Biochemist: The target is uL29, a protein of the large ribosomal subunit, here from the PVC group of bacteria. The site is mostly helical, crowded with lysine and arginine, with small alanines between them and a loop at the chain's start. A binder must answer all that positive charge and still find something to pack against. Ours is an antibody Fv, and residues are numbered sequentially along each chain.

Target sequence: MLKASELKNQSTEELEGMYEDLCRDIFELTSELRVSRKLEKPHELKEKKKDRARILTVLRQKSDEGSTK

Starting design, heavy (H:) and light (L:) chains: VH: QVQLKESGPGLVAPSQSLSITCTVSGFSLTSYAVNWIRQPPGKGLEWLGMILSGGYADYNSALKSRLSITKDNSKSQVFLKMNSLQTDDTARYYCARNTNFYDSDRQFDYWGQGTLVTVSA VL: DIQMTQTTSSLSASLGDRVTISCRASHDIDIFLNWYQQKPDGTLKLLIYYTDDLQSGVPSRFSGSGSGTDYSLTISNLEQEDVATYFCQQSDEEPLTFGGGTKLEIK

Predicted complex (target, then binder):
């Protein structure tokens, strides 16, 4: 679980890397669920989706700050 | 004891502009996004837009050309302005905050009581 | 825009009943579905967020479920204070949109 203060201190490049990693993890967990019909840690998928949404918001905020100048 | 309270004009003539102030207490506007939602009498809820903790405003695209959301962090106030009012803009207008200091957590845990705005000739 | 549909506009039930309120999205909204209670005086309260996370201070007789496009709010052991209109809201994409509401009455 990611905290907003931790995300705000990351660079755009670091956040983009985290986003791509989460997308990969979510895809793999979703694929595992479809094939195996169960997950070892069912709450992990939901938490990763929440974290991905939080990263997207911080990335948008950083983009907006840059574009205003 | 988080609180939000809307203050508006009550009655507005068509083609005029609406200004509503949301005064907040118990939290900082630098930490939480605030949203505007309206409800026409006897109808459902419509999200109008929000202002993020950092000051960026997002708008419902259907209304964006008529809306402006701003804030004054030091006064704990958020402002809604809507131009070119018509009778179908008659509604109860609410302000509500995001549940956590994450702008992405777009569920609204505290709401104001709402203020009725009637648009009538 | 994602349309949110609550096909039941009003519902009557007895004290102690278990009721289920349905909400359907026009597109897959993943986990990003919230539930609100609006009391007759117009006051609004968050009940459930992210499909099934219970908001602090909300009685455990409220629960949420669903995935994809189909979501439900369940109230077990219905009480008089539960007389309200219930709205779902998606937070997957902007504009944020609400269902039309389901008015719950005690008969």
């Amino acid at each position: 679980m990611l905290k907003a203060s931790e995300l705000k201190n990351q660079s755009t490049e670091e956040l983009e890397g985290m986003y791509e990693d989460l997308c990969r993890d979510i895809f793999e967990l979703t694929s595992e669920l479809r094939v195996s019909r169960k997950l070892e840690k069912p709450h992990e998928l939901k938490e990763k989706k929440k974290d991905r949404a939080r990263i997207l918001t911080v990335l948008r905020q950083k983009s907006d700050e840059g574009s205003t100048k | 004891q988080v609180q939000l309270k809307e203050s508006g004009p009550g009655l507005v003539a068509p083609s005029q502009s609406l200004s509503i102030t949301c005064t907040v207490s118990g939290f900082s506007l630098t930490s939480y996004a605030v949203n505007w939602i309206r409800q026409p009498p006897g109808k459902g809820l419509e999200w109008l837009g929000m202002i993020l903790s950092g000051g960026y405003a997002d708008y419902n695209s259907a209304l964006k050309s008529r809306l402006s959301i701003t804030k004054d962090n030091s006064k704990s106030q958020v402002f809604l302005k809507m131009n070119s009012l018509q009778t179908d803009d008659t509604a109860r207008y609410y302000c509500a905050r995001n549940t956590n200091f994450y702008d992405s957590d777009r569920q609204f845990d505290y709401w104001g009581q709402g203020t009725l705005v009637t648009v009538s000739a | 825009d994602i349309q949110m549909t609550q096909t039941t506009s009003s519902l009557s039930a007895s004290l102690g009943d278990r009721v289920t309120i349905s909400c359907r999205a026009s597109h897959d909204i993943d986990i990003f579905l919230n539930w609100y209670q609006q009391k007759p005086d117009g006051t609004l309260k968050l009940l459930i967020y992210y499909t099934d996370d219970l908001q602090s201070g909300v009685p455990s007789r409220f629960s949420g479920s669903g995935s994809g496009t189909d979501y439900s709010l369940t109230i077990s052991n219905l009480e008089q204070e539960d007389v309200a209109t219930y709205f779902c809201q998606q937070s997957d994409e902007e504009p944020l949109t609400f269902g039309g509401g389901t008015k719950l009455e005690i008969k």

Structural biologist: One caution covers everything that follows: the structures and the binding outcomes alike come from computation, not from any experiment. In the starting model, the light chain's acids face target Lys46, Lys49 and Lys50, while the third heavy-chain loop, CDR-H3, reaches Arg54 and the target's first residues.

Biochemist: Start in CDR-H3, where H:Asp105 forms a salt bridge with target Arg54. What does the substitution H:aspartate 105 to glutamine do?

Structural biologist: It is predicted to diminish binding, so the starting design stays the incumbent. The model finds no reliable placement for the glutamine, so its new contacts can't be read. A likely reason is charge: glutamine is polar but neutral, and can't replace a salt bridge to an arginine.

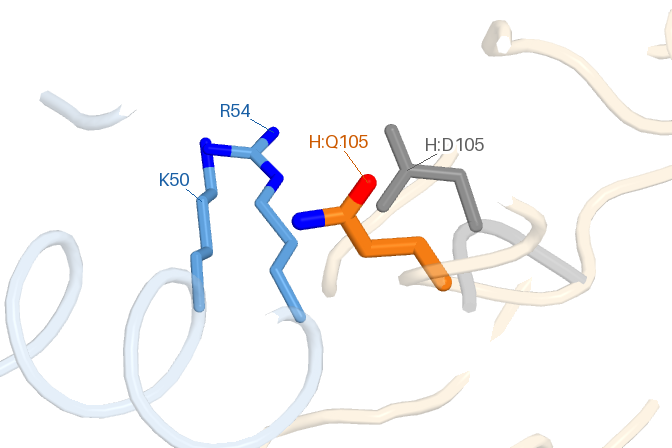
H:aspartate 105 to glutamine, laid onto the earlier design's pose, with the old side chain in gray, the new one in orange and target Lys50 and Arg54 in blue. The close-ups each come from a single predicted structure, whose polar contacts are dashed; the text follows the consensus of the predictions, so the two can differ.

Biochemist: Now the light chain's first loop, CDR-L1. L:Phe32 packs against target Ala53. What about L:phenylalanine 32 to tyrosine, which keeps the ring and adds a hydroxyl?

Structural biologist: This variant is expected to be a weaker binder, and the incumbent is unchanged. The phenylalanine's contact with Ala53 is nonpolar, and the tyrosine has no dependable pose to compare with it. The added hydroxyl may simply suit a small, greasy alanine poorly.

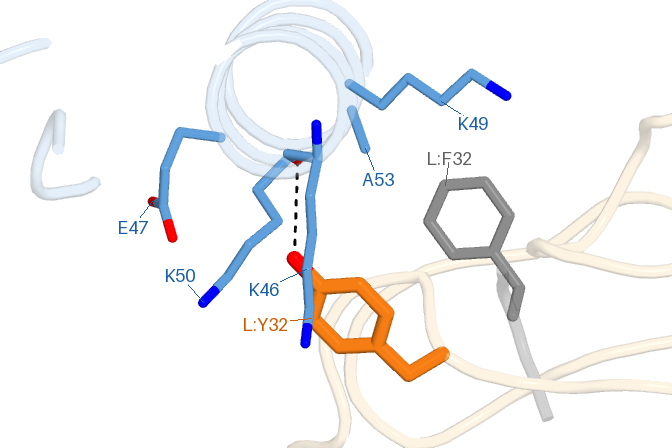
L:phenylalanine 32 to tyrosine, with target Lys46, Glu47, Lys49, Lys50 and Ala53.

Biochemist: In CDR-L2, L:Tyr50 lies over target Lys46 and Lys50, and its backbone hydrogen-bonds to Lys46. Consider L:tyrosine 50 to glutamate, an acid facing two lysines.

Structural biologist: Binding is predicted to diminish here too, and the incumbent holds. The glutamate is not placed with confidence, so no new salt bridge can be claimed. The inference is that the aromatic ring's packing across the lysines is worth more than another negative charge at this position.

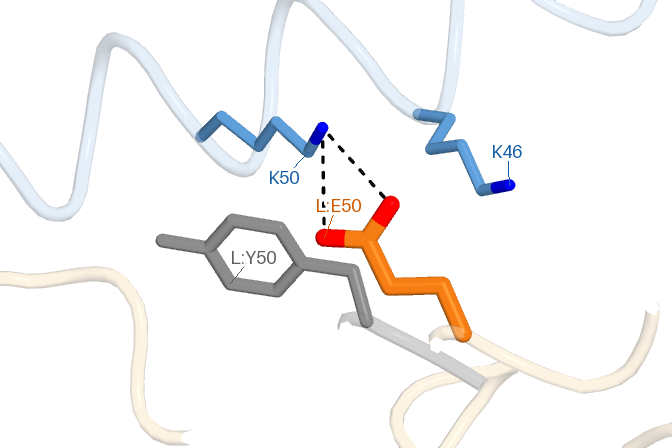
L:tyrosine 50 to glutamate, with target Lys46 and Lys50.

Biochemist: Same position, different question: L:tyrosine 50 to phenylalanine, which keeps the ring and drops the hydroxyl.

Structural biologist: That one is expected to be a stronger binder, and it becomes the new incumbent. L:Phe50 still packs on Lys46 and Lys50, and the backbone hydrogen bond to Lys46 remains. The hydroxyl seems dispensable, while the ring stays. Elsewhere, H:Tyr102 gains packing on target Met1, while H:Asp58 loses its salt bridge with Arg60 and H:Phe101 no longer packs closely on Ala4.

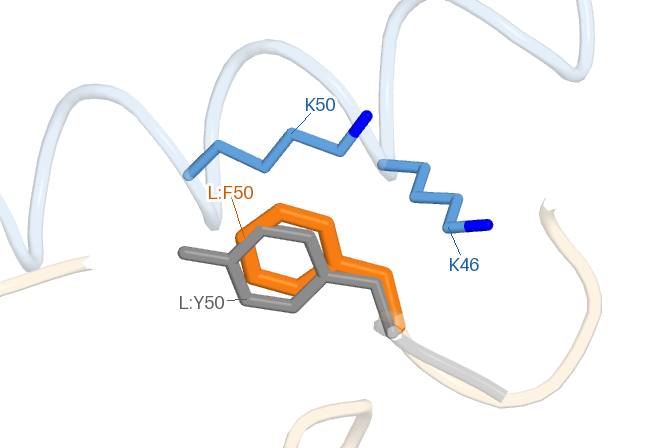
L:tyrosine 50 to phenylalanine, with target Lys46 and Lys50.

Biochemist: With L:Phe50 carried forward, return to CDR-H3. H:Ser104 is a small residue against target Arg54 and Thr57. What happens with H:serine 104 to phenylalanine?

Structural biologist: The model expects a weaker binder, so L:Phe50 remains the latest accepted change. The phenylalanine does make contacts, with Ala4, Thr57, Val58 and Gln61, but the whole pose shifts. H:Asp58 and L:Glu94 pick up salt bridges with Arg60, while H:Arg106 comes near that same arginine with like charge. H:Tyr102 loses its hydrogen bond to the backbone of Leu2 and its packing on Met1 and Arg54. The side chain is probably too bulky to fit without disturbing its neighbors.

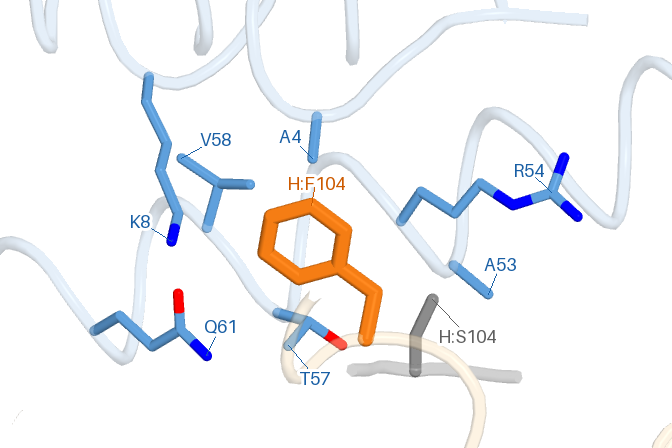
H:serine 104 to phenylalanine, with target Ala4, Lys8, Ala53, Arg54, Thr57, Val58 and Gln61.

Biochemist: Near the start of the same loop, H:Asn100 only grazes target Arg54. Try H:asparagine 100 to aspartate, almost the same shape but negatively charged.

Structural biologist: Binding is predicted to diminish, and the incumbent is kept. On charge alone, an acid near an arginine looks sensible, yet the model doesn't settle on a position for it. The original contact is too slight to account for the loss, so the contacts leave this result unexplained.

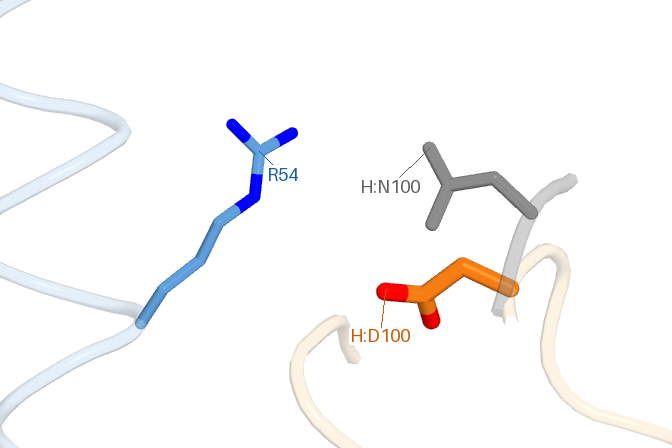
H:asparagine 100 to aspartate, with target Arg54.

Biochemist: L:Tyr49 is a framework residue beside CDR-L2, at the edge of target Lys46. What does L:tyrosine 49 to glutamate do?

Structural biologist: It is probably a weaker binder, though that prediction is less sure than the others so far. The incumbent stands. The glutamate holds no lasting contact with the target, and H:Tyr102 loses its packing on Met1. The new acid may be too poorly placed to make use of the lysine's charge.

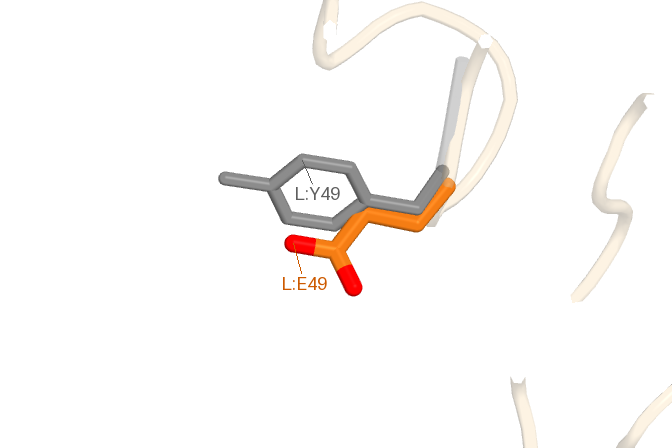
L:tyrosine 49 to glutamate, with no target residue close enough to be drawn.

Biochemist: Back to CDR-L2, now with the incumbent's ring in place over Lys46 and Lys50. What about L:phenylalanine 50 to glutamine?

Structural biologist: This variant is expected to be a much weaker binder, so the phenylalanine stays. The glutamine has no trustworthy pose. Together with the tyrosine, glutamate and phenylalanine results, this suggests the position wants an aromatic side chain, and that neither a polar nor an acidic chain makes up for losing it.

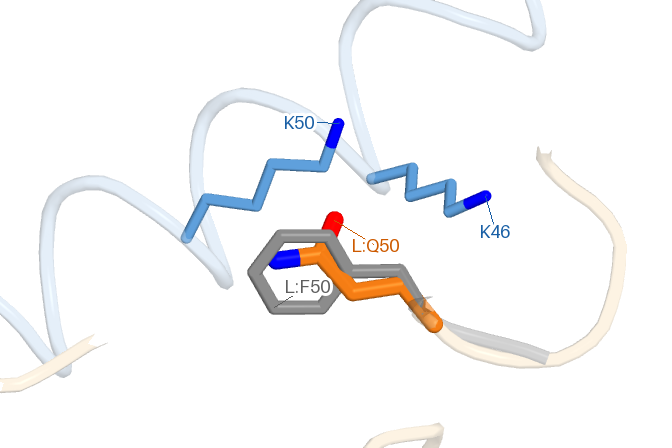
L:phenylalanine 50 to glutamine, laid onto the earlier design's pose, with target Lys46 and Lys50.

Biochemist: Next, two substitutions together. H:tyrosine 102 to glycine removes the side chain that packs on Met1, Leu2, Lys3, Ala4 and Arg54 and hydrogen-bonds to the backbone of Leu2. L:aspartate 53 to serine removes an acid that bridges Lys46 and Lys50.

Structural biologist: The pair is predicted to diminish binding greatly, and neither is kept. Neither new residue is confidently placed. The variant gives up a large aromatic anchor and a negative charge at once, and either loss could matter. This result can't divide the blame.

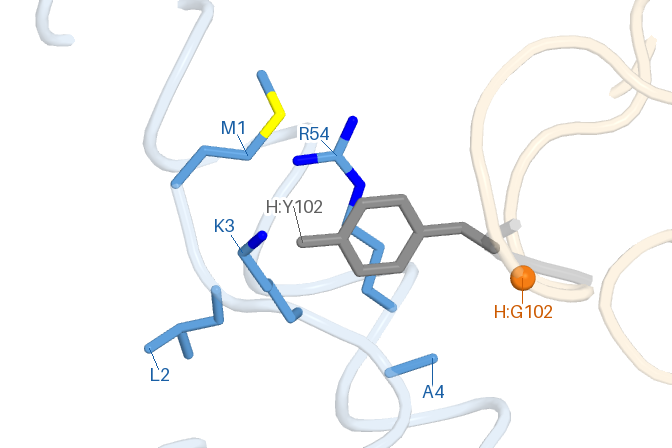
H:tyrosine 102 to glycine, from the paired variant, laid onto the earlier design's pose, with target Met1, Leu2, Lys3, Ala4 and Arg54.

Biochemist: One position earlier in CDR-L2, L:Asp52 has its own salt bridge with Lys46. How does L:aspartate 52 to methionine fare?

Structural biologist: Much worse: it is expected to be a far weaker binder, and the incumbent keeps its aspartate. Methionine offers a flexible, nonpolar chain but no charge, and the model can't fix its position. Losing the negative partner to Lys46 is the simplest explanation.

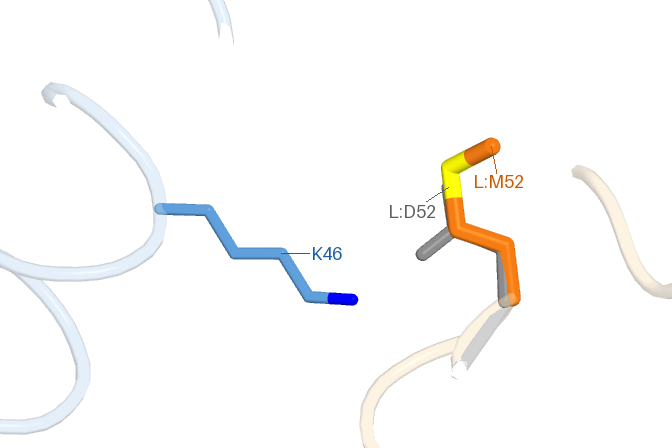
L:aspartate 52 to methionine, laid onto the earlier design's pose, with target Lys46.

Biochemist: Then take L:Asp53 by itself. L:aspartate 53 to asparagine barely alters the size and removes the charge.

Structural biologist: Binding is again predicted to fall sharply, and the incumbent is untouched. Because the two side chains are so alike in size, this is a fairly clean comparison. It points to the negative charge facing Lys46 and Lys50 as what matters, although the asparagine's own pose is uncertain.

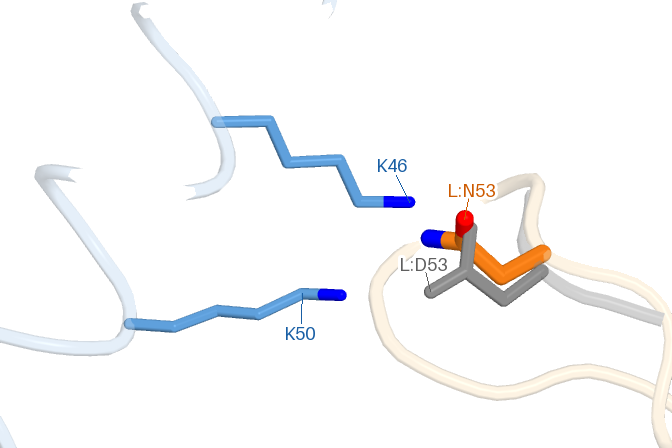
L:aspartate 53 to asparagine, laid onto the earlier design's pose, with target Lys46 and Lys50.

Biochemist: And L:aspartate 53 to alanine, which removes the polar group as well as the charge?

Structural biologist: A much weaker binder is expected here too, and the aspartate stays. The alanine isn't reliably placed either. The result fits the same inference: without an acid, this position has no partner for the two lysines.

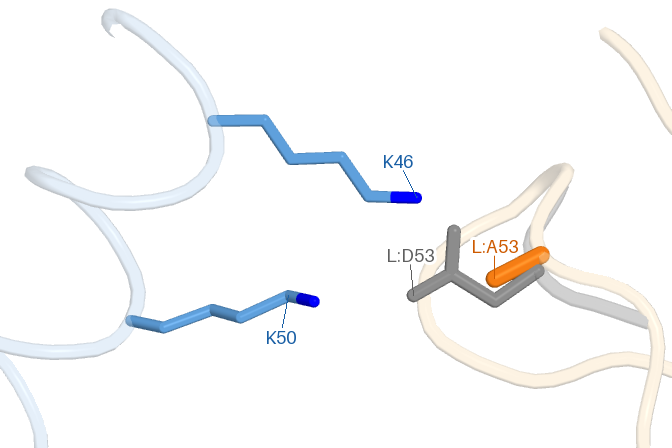
L:aspartate 53 to alanine, laid onto the earlier design's pose, with target Lys46 and Lys50.

Biochemist: Another pair at positions we've met: H:tyrosine 102 to tryptophan, a larger aromatic, with L:aspartate 53 to glutamine, longer and neutral.

Structural biologist: The combination is predicted to diminish binding greatly, so the incumbent remains. Both new side chains lack a confident pose. The neutral variants tested alone at L:53 suggest that losing the acid could be enough to cause this. Whether the tryptophan helps or hurts stays hidden.

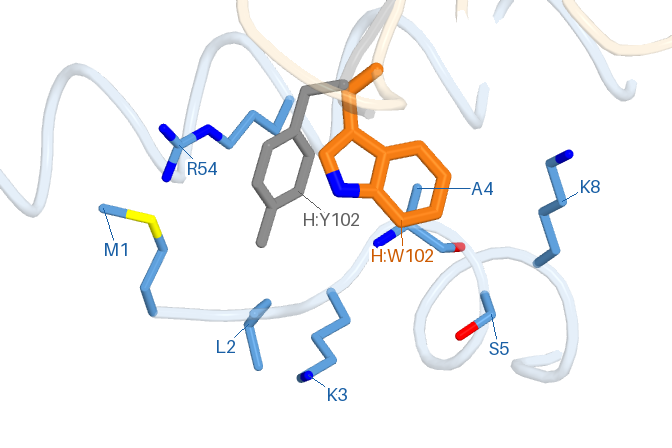
H:tyrosine 102 to tryptophan, from the paired variant, laid onto the earlier design's pose, with target Met1, Leu2, Lys3, Ala4, Ser5, Lys8 and Arg54.

Biochemist: Now CDR-H2, again with two substitutions: H:leucine 52 to methionine, where the leucine packs on target Gln61, and H:tyrosine 56 to serine, where the tyrosine only brushes Asp64.

Structural biologist: This variant is expected to be a much stronger binder, and both substitutions enter the new incumbent. The methionine still packs on Gln61, the serine has no steady contact, and H:Tyr102 loses its packing on Met1. Nothing in those contacts explains so large a gain, and with both changes made together, neither can claim it.

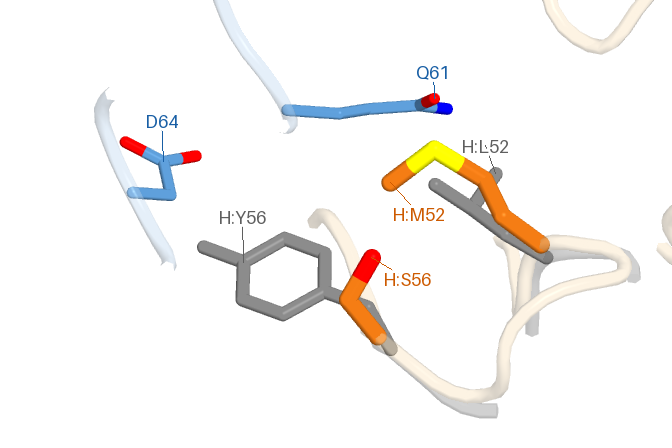
H:leucine 52 to methionine and H:tyrosine 56 to serine, with target Gln61 and Asp64.

Biochemist: From that incumbent, go to H:Phe101 in CDR-H3, which lightly touches target Ala4. What does H:phenylalanine 101 to methionine do?

Structural biologist: It is predicted to boost binding, and it is carried forward. The methionine touches Ala4 as lightly as the phenylalanine did, so the contacts don't show where the benefit comes from. They do suggest that an aromatic ring isn't required here.

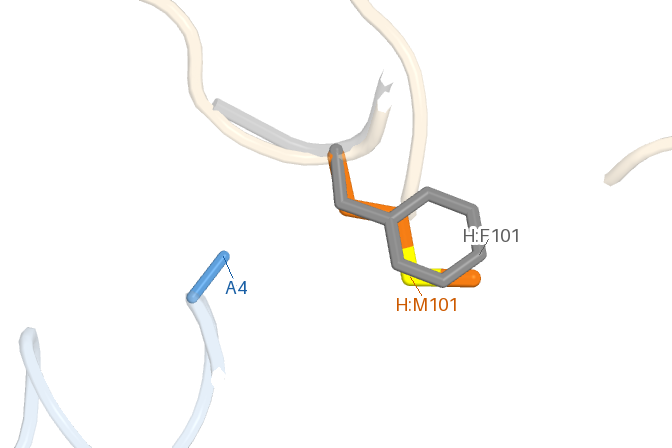
H:phenylalanine 101 to methionine, with target Ala4.

Biochemist: So which design is best overall, and what does it carry?

Structural biologist: The best is this latest incumbent, with L:Phe50, H:Met52, H:Ser56 and H:Met101. It is expected to bind far more strongly than the starting design.

Best design, heavy and light chains: VH: QVQLKESGPGLVAPSQSLSITCTVSGFSLTSYAVNWIRQPPGKGLEWLGMIMSGGSADYNSALKSRLSITKDNSKSQVFLKMNSLQTDDTARYYCARNTNMYDSDRQFDYWGQGTLVTVSA VL: DIQMTQTTSSLSASLGDRVTISCRASHDIDIFLNWYQQKPDGTLKLLIYFTDDLQSGVPSRFSGSGSGTDYSLTISNLEQEDVATYFCQQSDEEPLTFGGGTKLEIK

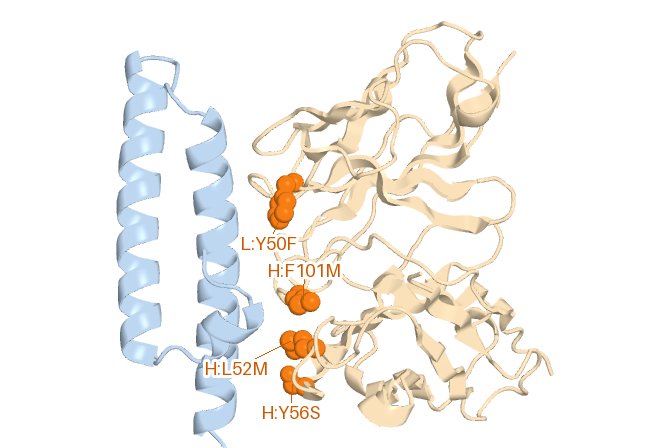
The whole final complex, with the target in pale blue, the binder in pale orange and the side chains that differ from the start as orange spheres.

Biochemist: What, then, does this target want from a binder?

Structural biologist: Above all, the predictions favor acids facing its basic helix. L:Asp52 and L:Asp53 pair with Lys46, the latter also with Lys50, and every neutral replacement tried there scores far worse. H:Asp105 plays the same part for Arg54. In the final model L:Asp30 also bridges Lys49, and H:Asp103 bridges Lys8, though neither was varied.

Biochemist: Yet more acid isn't automatically better.

Structural biologist: No. Glutamate at L:50 or, less certainly, at L:49, and aspartate at H:100, are all predicted to hurt. L:50 favors an aromatic ring, with phenylalanine ahead of tyrosine. L:32 favors plain phenylalanine against Ala53, and H:104 favors a small serine over a bulky ring.

Biochemist: And the heavy-chain positions that are less clear?

Structural biologist: H:Tyr102 looks like an anchor on the target's first residues and Arg54, but it was changed only alongside L:Asp53, so its own worth is untested. Methionine at H:52 with serine at H:56 is favored as a pair, and methionine is favored at H:101, all without a clear reason in the contacts. The predictions favor keeping the acids and the L:50 ring, and avoiding neutral swaps at the salt bridges or bulk at H:104.